Editing a nanobody against a fibronectin type-III domain

The target was a fibronectin type-III domain-containing protein from the Bacteroidota/Chlorobiota group.

Target sequence: MKSMPVTNVSVTRGDENGEINITWDSLRHAELYVIQYGTGSRGDQKEDVSWKVADIINESNYTIKGLKKSKTYLFRVAAVTAKKQGPWSKTVKKSIDNN

Starting nanobody, the binder, numbered sequentially along its chain: EVQLVESGGGLVQPGGSLRLSCTTSTSIFSDYLMGWYRQAPGKQRELVASIYNEDNPRYADSMKGRFTISRDNARNTVFLEMNNLTTEDTAVYYCNAIDLSYGSPIYSYWGQGTQVTVSS

Structure prediction before any mutation:
Amino acid sequence: MKSMPVTNVSVTRGDENGEINITWDSLRHAELYVIQYGTGSRGDQKEDVSWKVADIINESNYTIKGLKKSKTYLFRVAAVTAKKQGPWSKTVKKSIDNN
Amino acid sequence: EVQLVESGGGLVQPGGSLRLSCTTSTSIFSDYLMGWYRQAPGKQRELVASIYNEDNPRYADSMKGRFTISRDNARNTVFLEMNNLTTEDTAVYYCNAIDLSYGSPIYSYWGQGTQVTVSS
């Protein structure tokens, strides 16, 4: 079985303030996707990110709500198969509501 | 190494109910994505339900409305309530734990399984 990273993770502004939409290319054998976000308060240094789970879902898109204005967030997604969780996607960065 | 012990399987008639339990050995249970998978003879293992914390249950479409997953973090235990069982639900049911800890390699732990047989 292939344990490939999720690809083409895209983060765009959501419908309401503090919302973002996240989408990615689905993987054939994925049962679920784990979506994490966090803050890189000193820019994009990954060693200091405190990752939180936004949700765990079975579709290839999700809306994250309640994010703070003027704050920069980092996002990543991993697929879960019937055997294990695959590797994290590339990290994607997005600033909320000041773009 | 995380150990998972399933219980609650058995023989039940169609339309019946069972409650599966899975107890884990880890002190950081609340950080794990817990799940139930099943494998019927001659079929591939498939997701039944998963839960991350008490507010985030997910179900395979075919189990929607019949099965309920829940967890008790104080007892390091995840449950699967199965209602309105049919012969199609006959399978070995496996407990699964996925470590979502920050920065760690991602590991999946499996129990040995508990047999559920639905037969007249």
């Amino acid at each position: 079985m292939k344990s490939m990273p999720v690809t083409n993770v895209s983060v765009t502004r959501g419908d309401e303030n503090g919302e973002i939409n996240i989408t990615w290319d689905s993987l054939r054998h994925a049962e679920l996707y784990v979506i994490q976000y966090g803050t890189g308060s000193r820019g994009d240094q990954k060693e200091d990110v405190s990752w939180k789970v936004a949700d765990i879902i079975n579709e290839s898109n999700y809306t994250i709500k309640g994010l703070k204005k003027s704050k920069t967030y980092l996002f990543r997604v991993a697929a879960v198969t019937a055997k294990k969780q695959g590797p994290w996607s590339k990290t994607v960065k997005k600033s909320i509501d000041n773009n | 190494e995380v150990q998972l012990v399933e219980s609650g399987g058995g023989l039940v008639q169609p339309g019946g109910s069972l409650r599966l339990s899975c107890t884990t050995s880890t002190s950081i249970f609340s950080d794990y994505l817990m799940g139930w998978y099943r494998q019927a003879p001659g079929k591939q293992r498939e997701l039944v339900a998963s839960i991350y914390n008490e507010d985030n249950p997910r179900y395979a479409d075919s189990m929607k409305g019949r099965f309920t997953i829940s967890r008790d973090n104080a007892r390091n235990t995840v449950f699967l309530e199965m209602n309105n069982l049919t012969t199609e639900d006959t399978a070995v049911y496996y407990c699964n734990a996925i470590d979502l800890s920050y920065g760690s390699p991602i590991y999946s732990y499996w129990g040995q399984g508990t047999q559920v047989t639905v037969s007249s």

Nothing was tested at the bench, and every structure and effect on binding described here is a model's prediction.

1. The first step, Asn56→Ile in the binder's CDR2, was predicted to be deleterious. Asn56 had only brushed the target's Asp55 and Ile56, and with isoleucine there the model could not place the binder reliably. A greasy, branched side chain may have been a poor neighbour for the aspartate, which an amide can hydrogen-bond to. The starting design remained the incumbent.

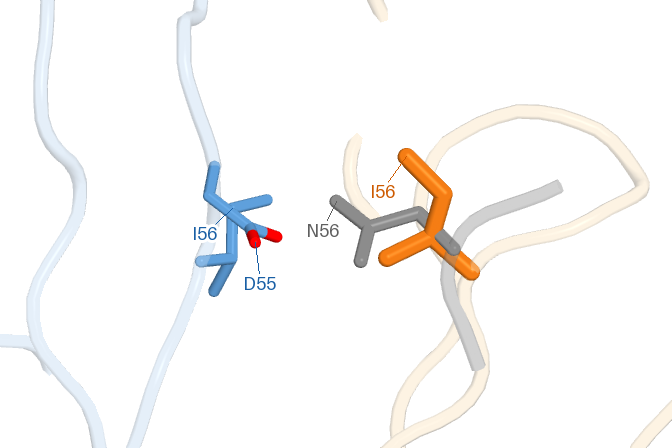
Asn56→Ile beside the target's Asp55 and Ile56, with the old side chain in gray, the new one in orange and target residues in blue. In every panel, a dashed line is a polar contact in that particular model; the text counts only contacts that most of the models share.

2. Tyr52→Arg, also in CDR2, made the binder less likely to bind, by the model. The tyrosine had rested on the target's Val53 and Ile56, a hydrophobic patch on the strand face, whereas the arginine variant found no dependable pose. Aliphatic side chains like these suit an aromatic ring, and a flexible, charged replacement presumably covered them less well. The edit was dropped.

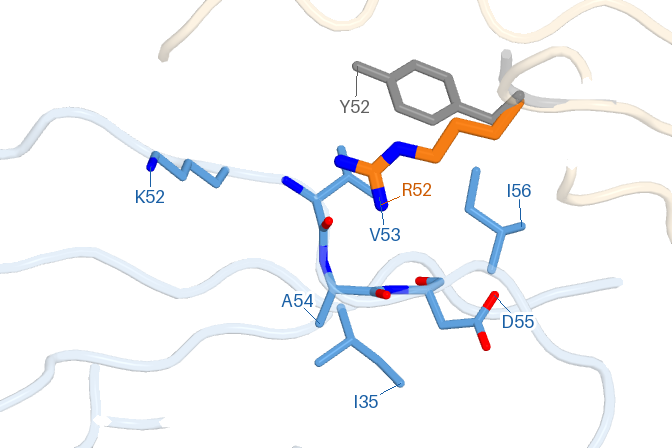
Tyr52→Arg, laid onto the earlier design's pose, with the target's Ile35 and Lys52 through Ile56.

3. Tyr52→Lys was predicted to be harmful and was also discarded. The ring's contacts with the target's Val53 and Ile56 again gave way to an uncertain complex. The target's Asp55 lay close by, but neither basic side chain seemed able to turn that into an advantage, which suggested that shape and nonpolar surface mattered more here than a complementary charge.

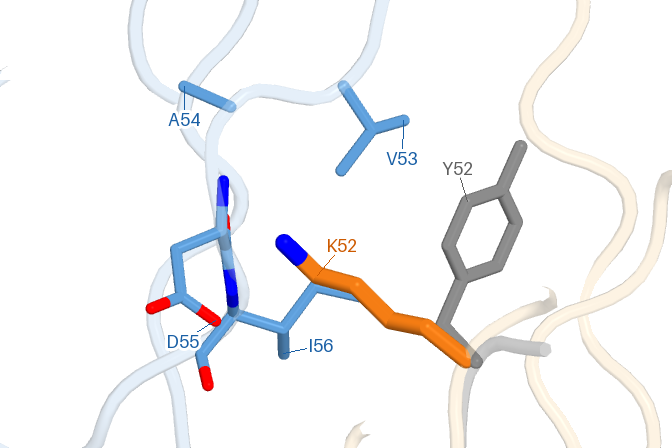
Tyr52→Lys, laid onto the earlier design's pose, with the target's Val53, Ala54, Asp55 and Ile56.

4. The CDR3 pair Ile98→Phe/Tyr102→Asp was predicted to be deleterious, so the incumbent stood. Ile98 had sat against the target's Val80 and Gln85, while Tyr102 had no consistent partner. No trustworthy arrangement emerged for the variant. Phenylalanine may have been too bulky for the space beside Val80, though its effect could not be separated from that of the new charge at 102.

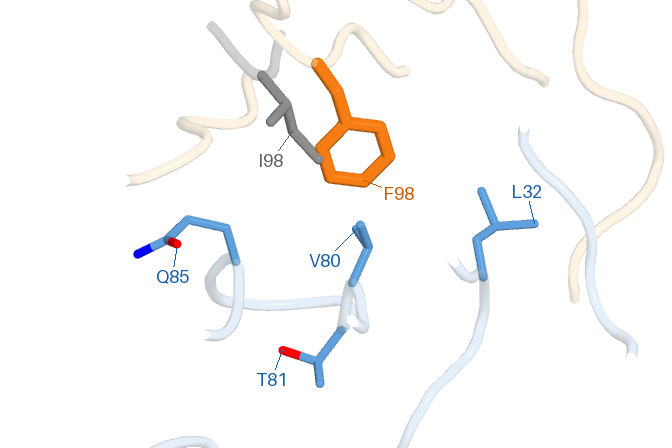
Ile98→Phe with the target's Leu32, Val80, Thr81 and Gln85.

5. With Leu33→Tyr in CDR1, the model judged binding less likely, and the leucine was kept. Leu33 had leaned on the target's Ile56, the same side chain that the binder's Tyr52 helped to cover. The variant could not be docked with any certainty, perhaps because a long, rigid ring with a polar tip did not fit where a compact aliphatic group had.

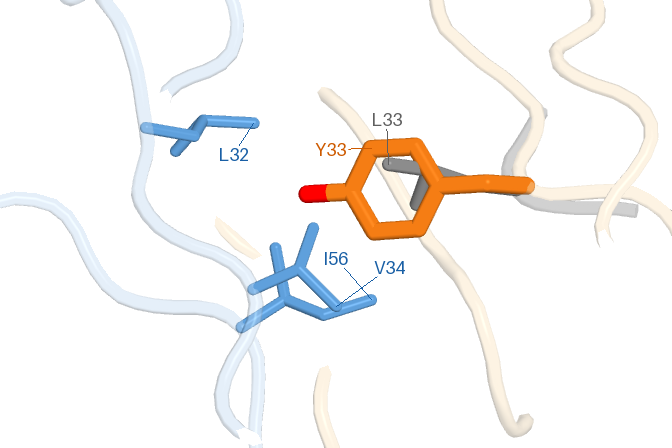
Leu33→Tyr, laid onto the earlier design's pose, with the target's Leu32, Val34 and Ile56.

6. Tyr52→Glu/Ile98→Val was predicted to be strongly deleterious and was rejected. It altered both the ring over the target's Val53 and Ile56 and the side chain against Val80 and Gln85, leaving no well-defined complex. Glutamate would have put a negative charge on a hydrophobic patch near the target's Asp55, and valine would have had less reach than isoleutine's longer branch. Either or both could have caused the large loss.

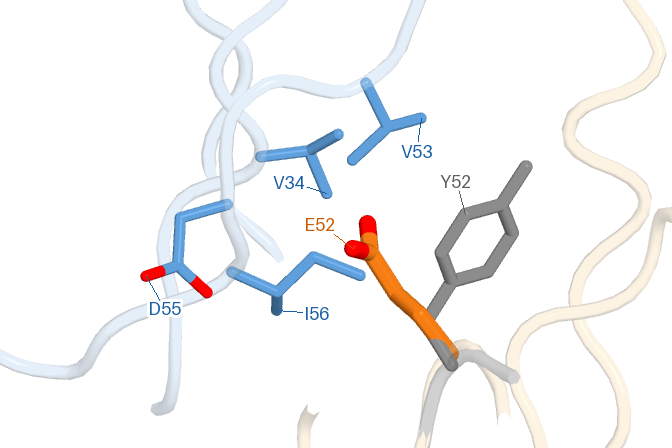
Tyr52→Glu, laid onto the earlier design's pose, with the target's Val34, Val53, Asp55 and Ile56.

7. The model predicted Tyr52→Asn/Tyr102→Phe to be harmful, and the incumbent was unchanged. The variant's position on the target was unresolved. Tyr102 had made no lasting contact, so the likelier cause was the exchange of the ring on the target's Val53 and Ile56 for a small polar amide. That reading agreed with the earlier edits at 52, although this step did not isolate it.

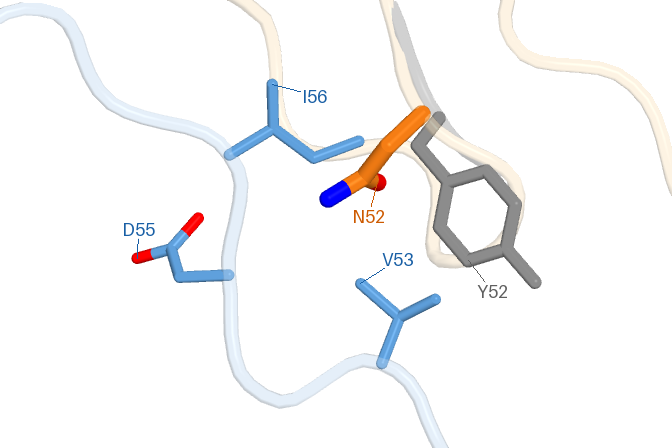
Tyr52→Asn, laid onto the earlier design's pose, with the target's Val53, Asp55 and Ile56.

8. Tyr52→Phe/Asn56→Ile was less likely to bind, by the model, and was set aside. Phenylalanine preserved the kind of ring that had covered the target's Val53 and Ile56, yet the binder still had no settled placement. Since Asn56→Ile had been unfavorable by itself in step 1, this result could not show whether the hydroxyl of Tyr52 mattered.

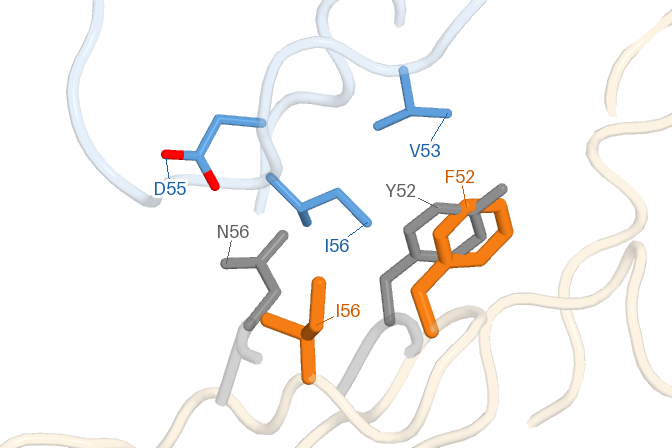
Tyr52→Phe/Asn56→Ile with the target's Val53, Asp55 and Ile56.

9. Ser108→Asp in CDR3 was predicted to be beneficial and became the incumbent. The serine had lain against the target's Lys84, while the aspartate only grazed the loop residues Lys83, Lys84 and Gln85. Elsewhere, the backbone of the binder's Leu100 gained a hydrogen bond to the target's Gln36, and framework Trp110 lost its bond to the backbone of Lys83. A carboxylate near these lysines might have been electrostatically favorable, but no salt bridge appeared, and the gain could equally have come from a small reseating of CDR3.

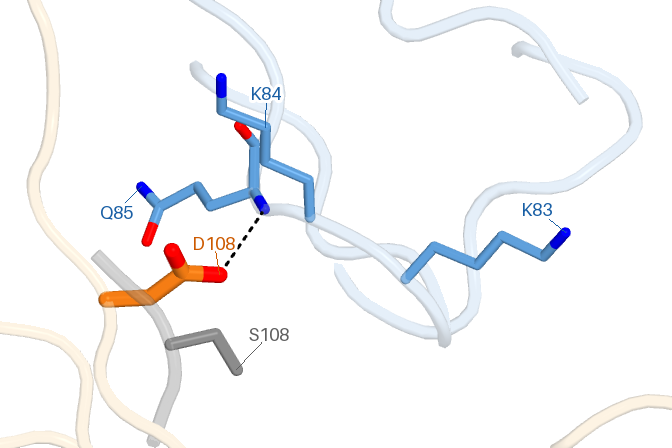
Ser108→Asp with the target's Lys83, Lys84 and Gln85.

10. For Ile98→Ser/Gly103→Leu, both in CDR3, the prediction was severely harmful, and neither edit was carried forward. Ile98 had been in contact with the target's Val80 and Gln85, and Gly103 had passed lightly by Arg76 and Trp88. The variant had no credible binding mode. Serine would have removed most of the nonpolar surface facing Val80, and leucine could have crowded the target or restricted a bend that glycine allowed. The two effects could not be told apart.

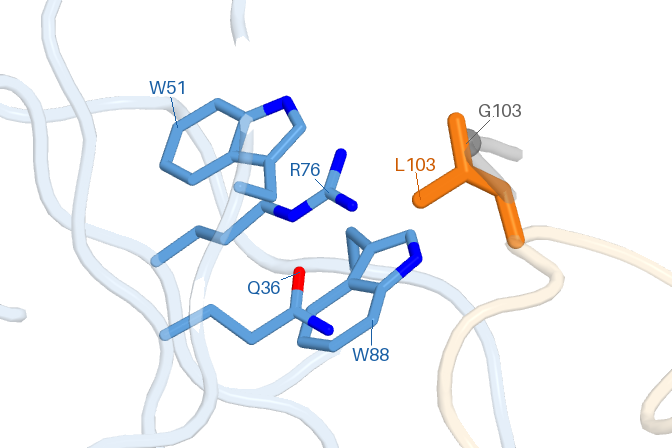
Gly103→Leu with the target's Gln36, Trp51, Arg76 and Trp88.

11. Tyr102→Gly/Ile106→Leu, again in CDR3, was predicted to be helpful and became the new incumbent. In the previous one, Tyr102 had hydrogen-bonded to the target's Arg76 through its backbone, and the glycine now made only glancing contact with Trp51 and Arg76. Leu106 kept the isoleucine's contacts with the target's Gln85 and Trp88 but not with Pro87. These contacts did not explain the gain. Dropping a ring with little to do and moving the branch point at 106 may have let the loop settle more easily, but neither edit was tried alone.

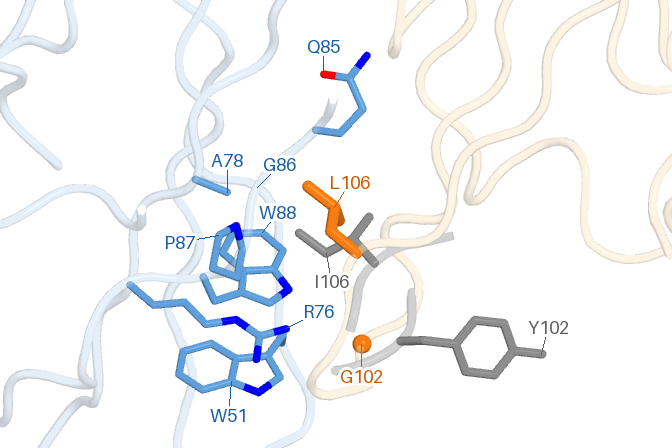
Tyr102→Gly/Ile106→Leu with the target's Trp51, Arg76, Ala78 and Gln85 through Trp88.

12. Arg58→His in CDR2 was predicted to be neutral, so the incumbent kept its arginine. Arg58 had touched the target's Leu32, formed a salt bridge with Asp55 and hydrogen-bonded to the backbone of Ile56. Histidine gave up the salt bridge, retained the Leu32 contact and the backbone bond, and also nestled against Ile56. The charge pair therefore seemed dispensable, at least when a ring supplied extra packing and the hydrogen bond survived.

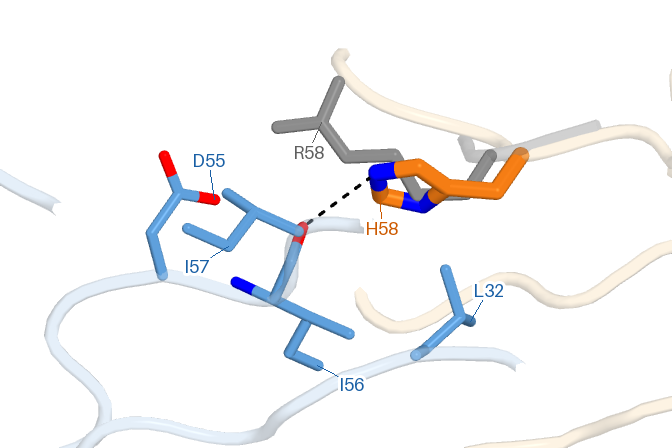
Arg58→His with the target's Leu32, Asp55, Ile56 and Ile57.

13. Asp108→Ser, which undid step 9, made binding more likely, by the model, and was adopted. Both side chains rested on the target's Gln85, so the contacts offered no explanation. Aspartate had been preferred alongside Tyr102 and Ile106, and serine was preferred alongside Gly102 and Leu106. The best choice at 108 apparently depended on the rest of CDR3, which argued against a fixed need for negative charge near the target's lysines.

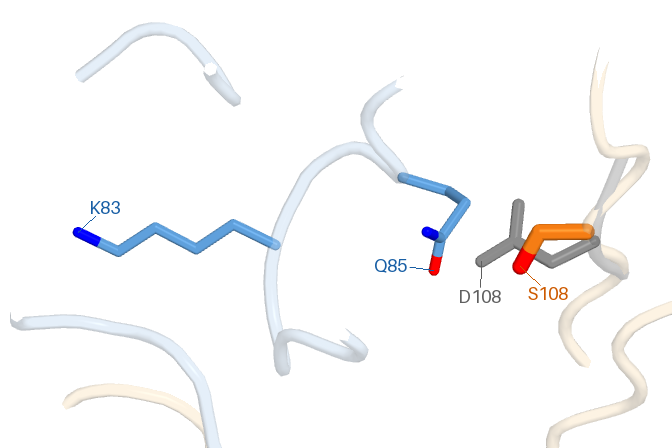
Asp108→Ser with the target's Lys83 and Gln85.

14. Leu100→Tyr in CDR3 was predicted to be deleterious and was not kept. Leucine had fitted among the target's Val34, Val53 and Trp88, with its backbone bonded to Gln36. Tyrosine still met the valines, but it traded Trp88 and the Gln36 bond for contact with Ile56 and a hydrogen bond to Gln85, and the whole binder moved. The binder's Tyr37 gained a hydrogen bond to the target's Glu31, and its Asn53 bonded to Asp55 and the backbone of Ala54. Meanwhile its Arg45 let go of the target's Ala82, and Arg58 left Leu32. The larger ring seemed to have forced a poorer overall fit that the new polar contacts did not repay.

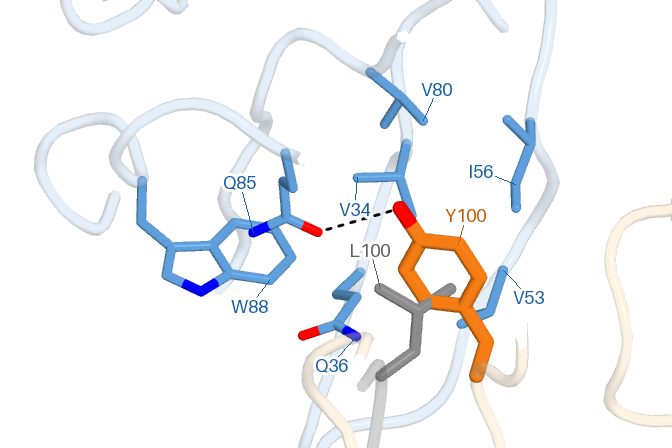
Leu100→Tyr with the target's Val34, Gln36, Val53, Ile56, Val80, Gln85 and Trp88.

15. The model found Leu33→Asn/Ser108→Thr far less likely to bind, and the incumbent held. Asn33 still touched the target's Ile56, but with a polar amide in place of a hydrocarbon. Thr108 lay on the target's Ala82 and bonded to its backbone, whereas the serine had faced Gln85. The binder again changed position, with Tyr52 reaching the target's Asp55 and Asn53 making the same bonds as in step 14. Framework Arg45 lost the target's Ala82, and Leu47 lost Glu31. Weaker hydrophobic cover of Ile56 and the lost framework contacts were plausible causes, but neither edit could be blamed alone.

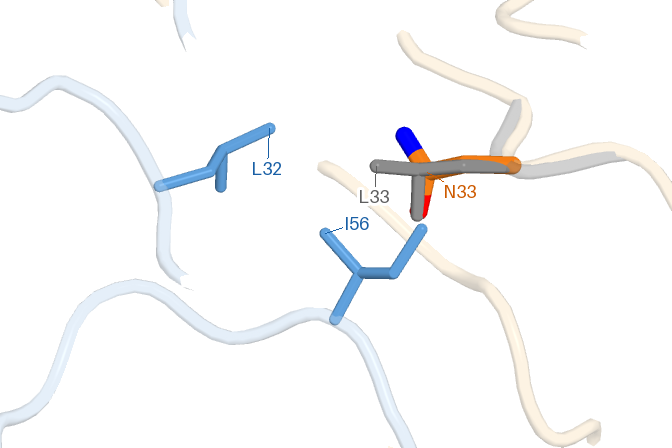
Leu33→Asn, with the old binder laid onto the new pose, beside the target's Leu32 and Ile56.

16. Gly102→Asp was predicted to be harmless but no improvement, so the glycine stayed. In the incumbent, its backbone was by now hydrogen-bonded to the target's Arg76. The aspartate lay against the target's Ser50 instead and formed no salt bridge with the arginine. The binder's Ser104 gained a backbone hydrogen bond to the target's Trp88 and Leu106 exchanged Gln85 for Pro87, while Leu100 lost contact with Trp88. The loop appeared to have swapped one set of contacts for another of similar worth.

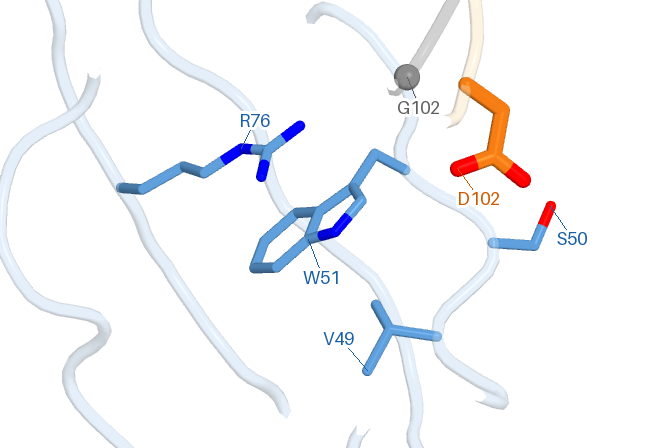
Gly102→Asp with the target's Val49, Ser50, Trp51 and Arg76.

The best design was the one from step 13, which differed from the start only by Tyr102→Gly/Ile106→Leu. By the model it was far more likely to bind than the starting nanobody, and its predicted interface was well defined.

Final sequence: EVQLVESGGGLVQPGGSLRLSCTTSTSIFSDYLMGWYRQAPGKQRELVASIYNEDNPRYADSMKGRFTISRDNARNTVFLEMNNLTTEDTAVYYCNAIDLSGGSPLYSYWGQGTQVTVSS

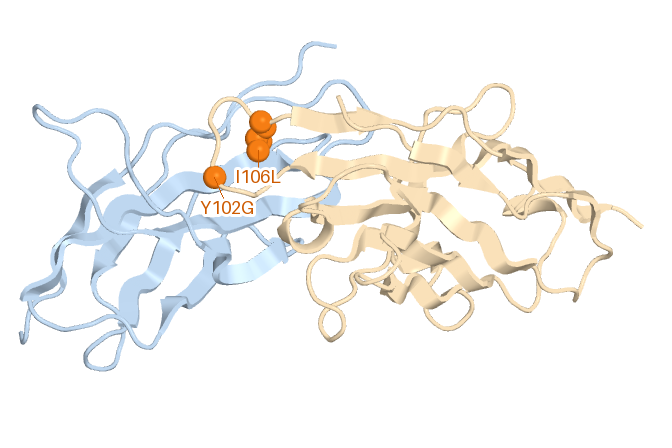
The whole final complex, with the target in pale blue, the binder in pale orange and the side chains that differ from the start as orange spheres.

The predictions favored a binder that covered the target's hydrophobic strand face with closely fitted side chains. That meant Leu33 and Tyr52 over the target's Ile56 and Val53, Ile98 against Val80, and Leu100 among Val34, Val53 and Trp88 with its backbone bonded to Gln36. At the polar edge, the binder's Asn56 hydrogen-bonded to the target's Asp55, and either arginine or histidine at 58 could reach the backbone of Ile56. The framework contributed too, with Leu47 on the target's Glu31 and Leu32, and Tyr37, Arg45 and Trp110 around Ala82.

In the rest of CDR3, the model favored glycine or aspartate at 102 together with Leu106 against the target's Trp88, and in that setting serine at 108. It disfavored basic side chains at 52, isoleucine at 56 and tyrosine at 33 or 100. Acidic or small polar residues at 52, asparagine at 33, threonine at 108, leucine at 103 and replacements of Ile98 also fared poorly, though only in combination with other edits. New hydrogen bonds were not predicted to compensate when the binder shifted and its framework contacts loosened.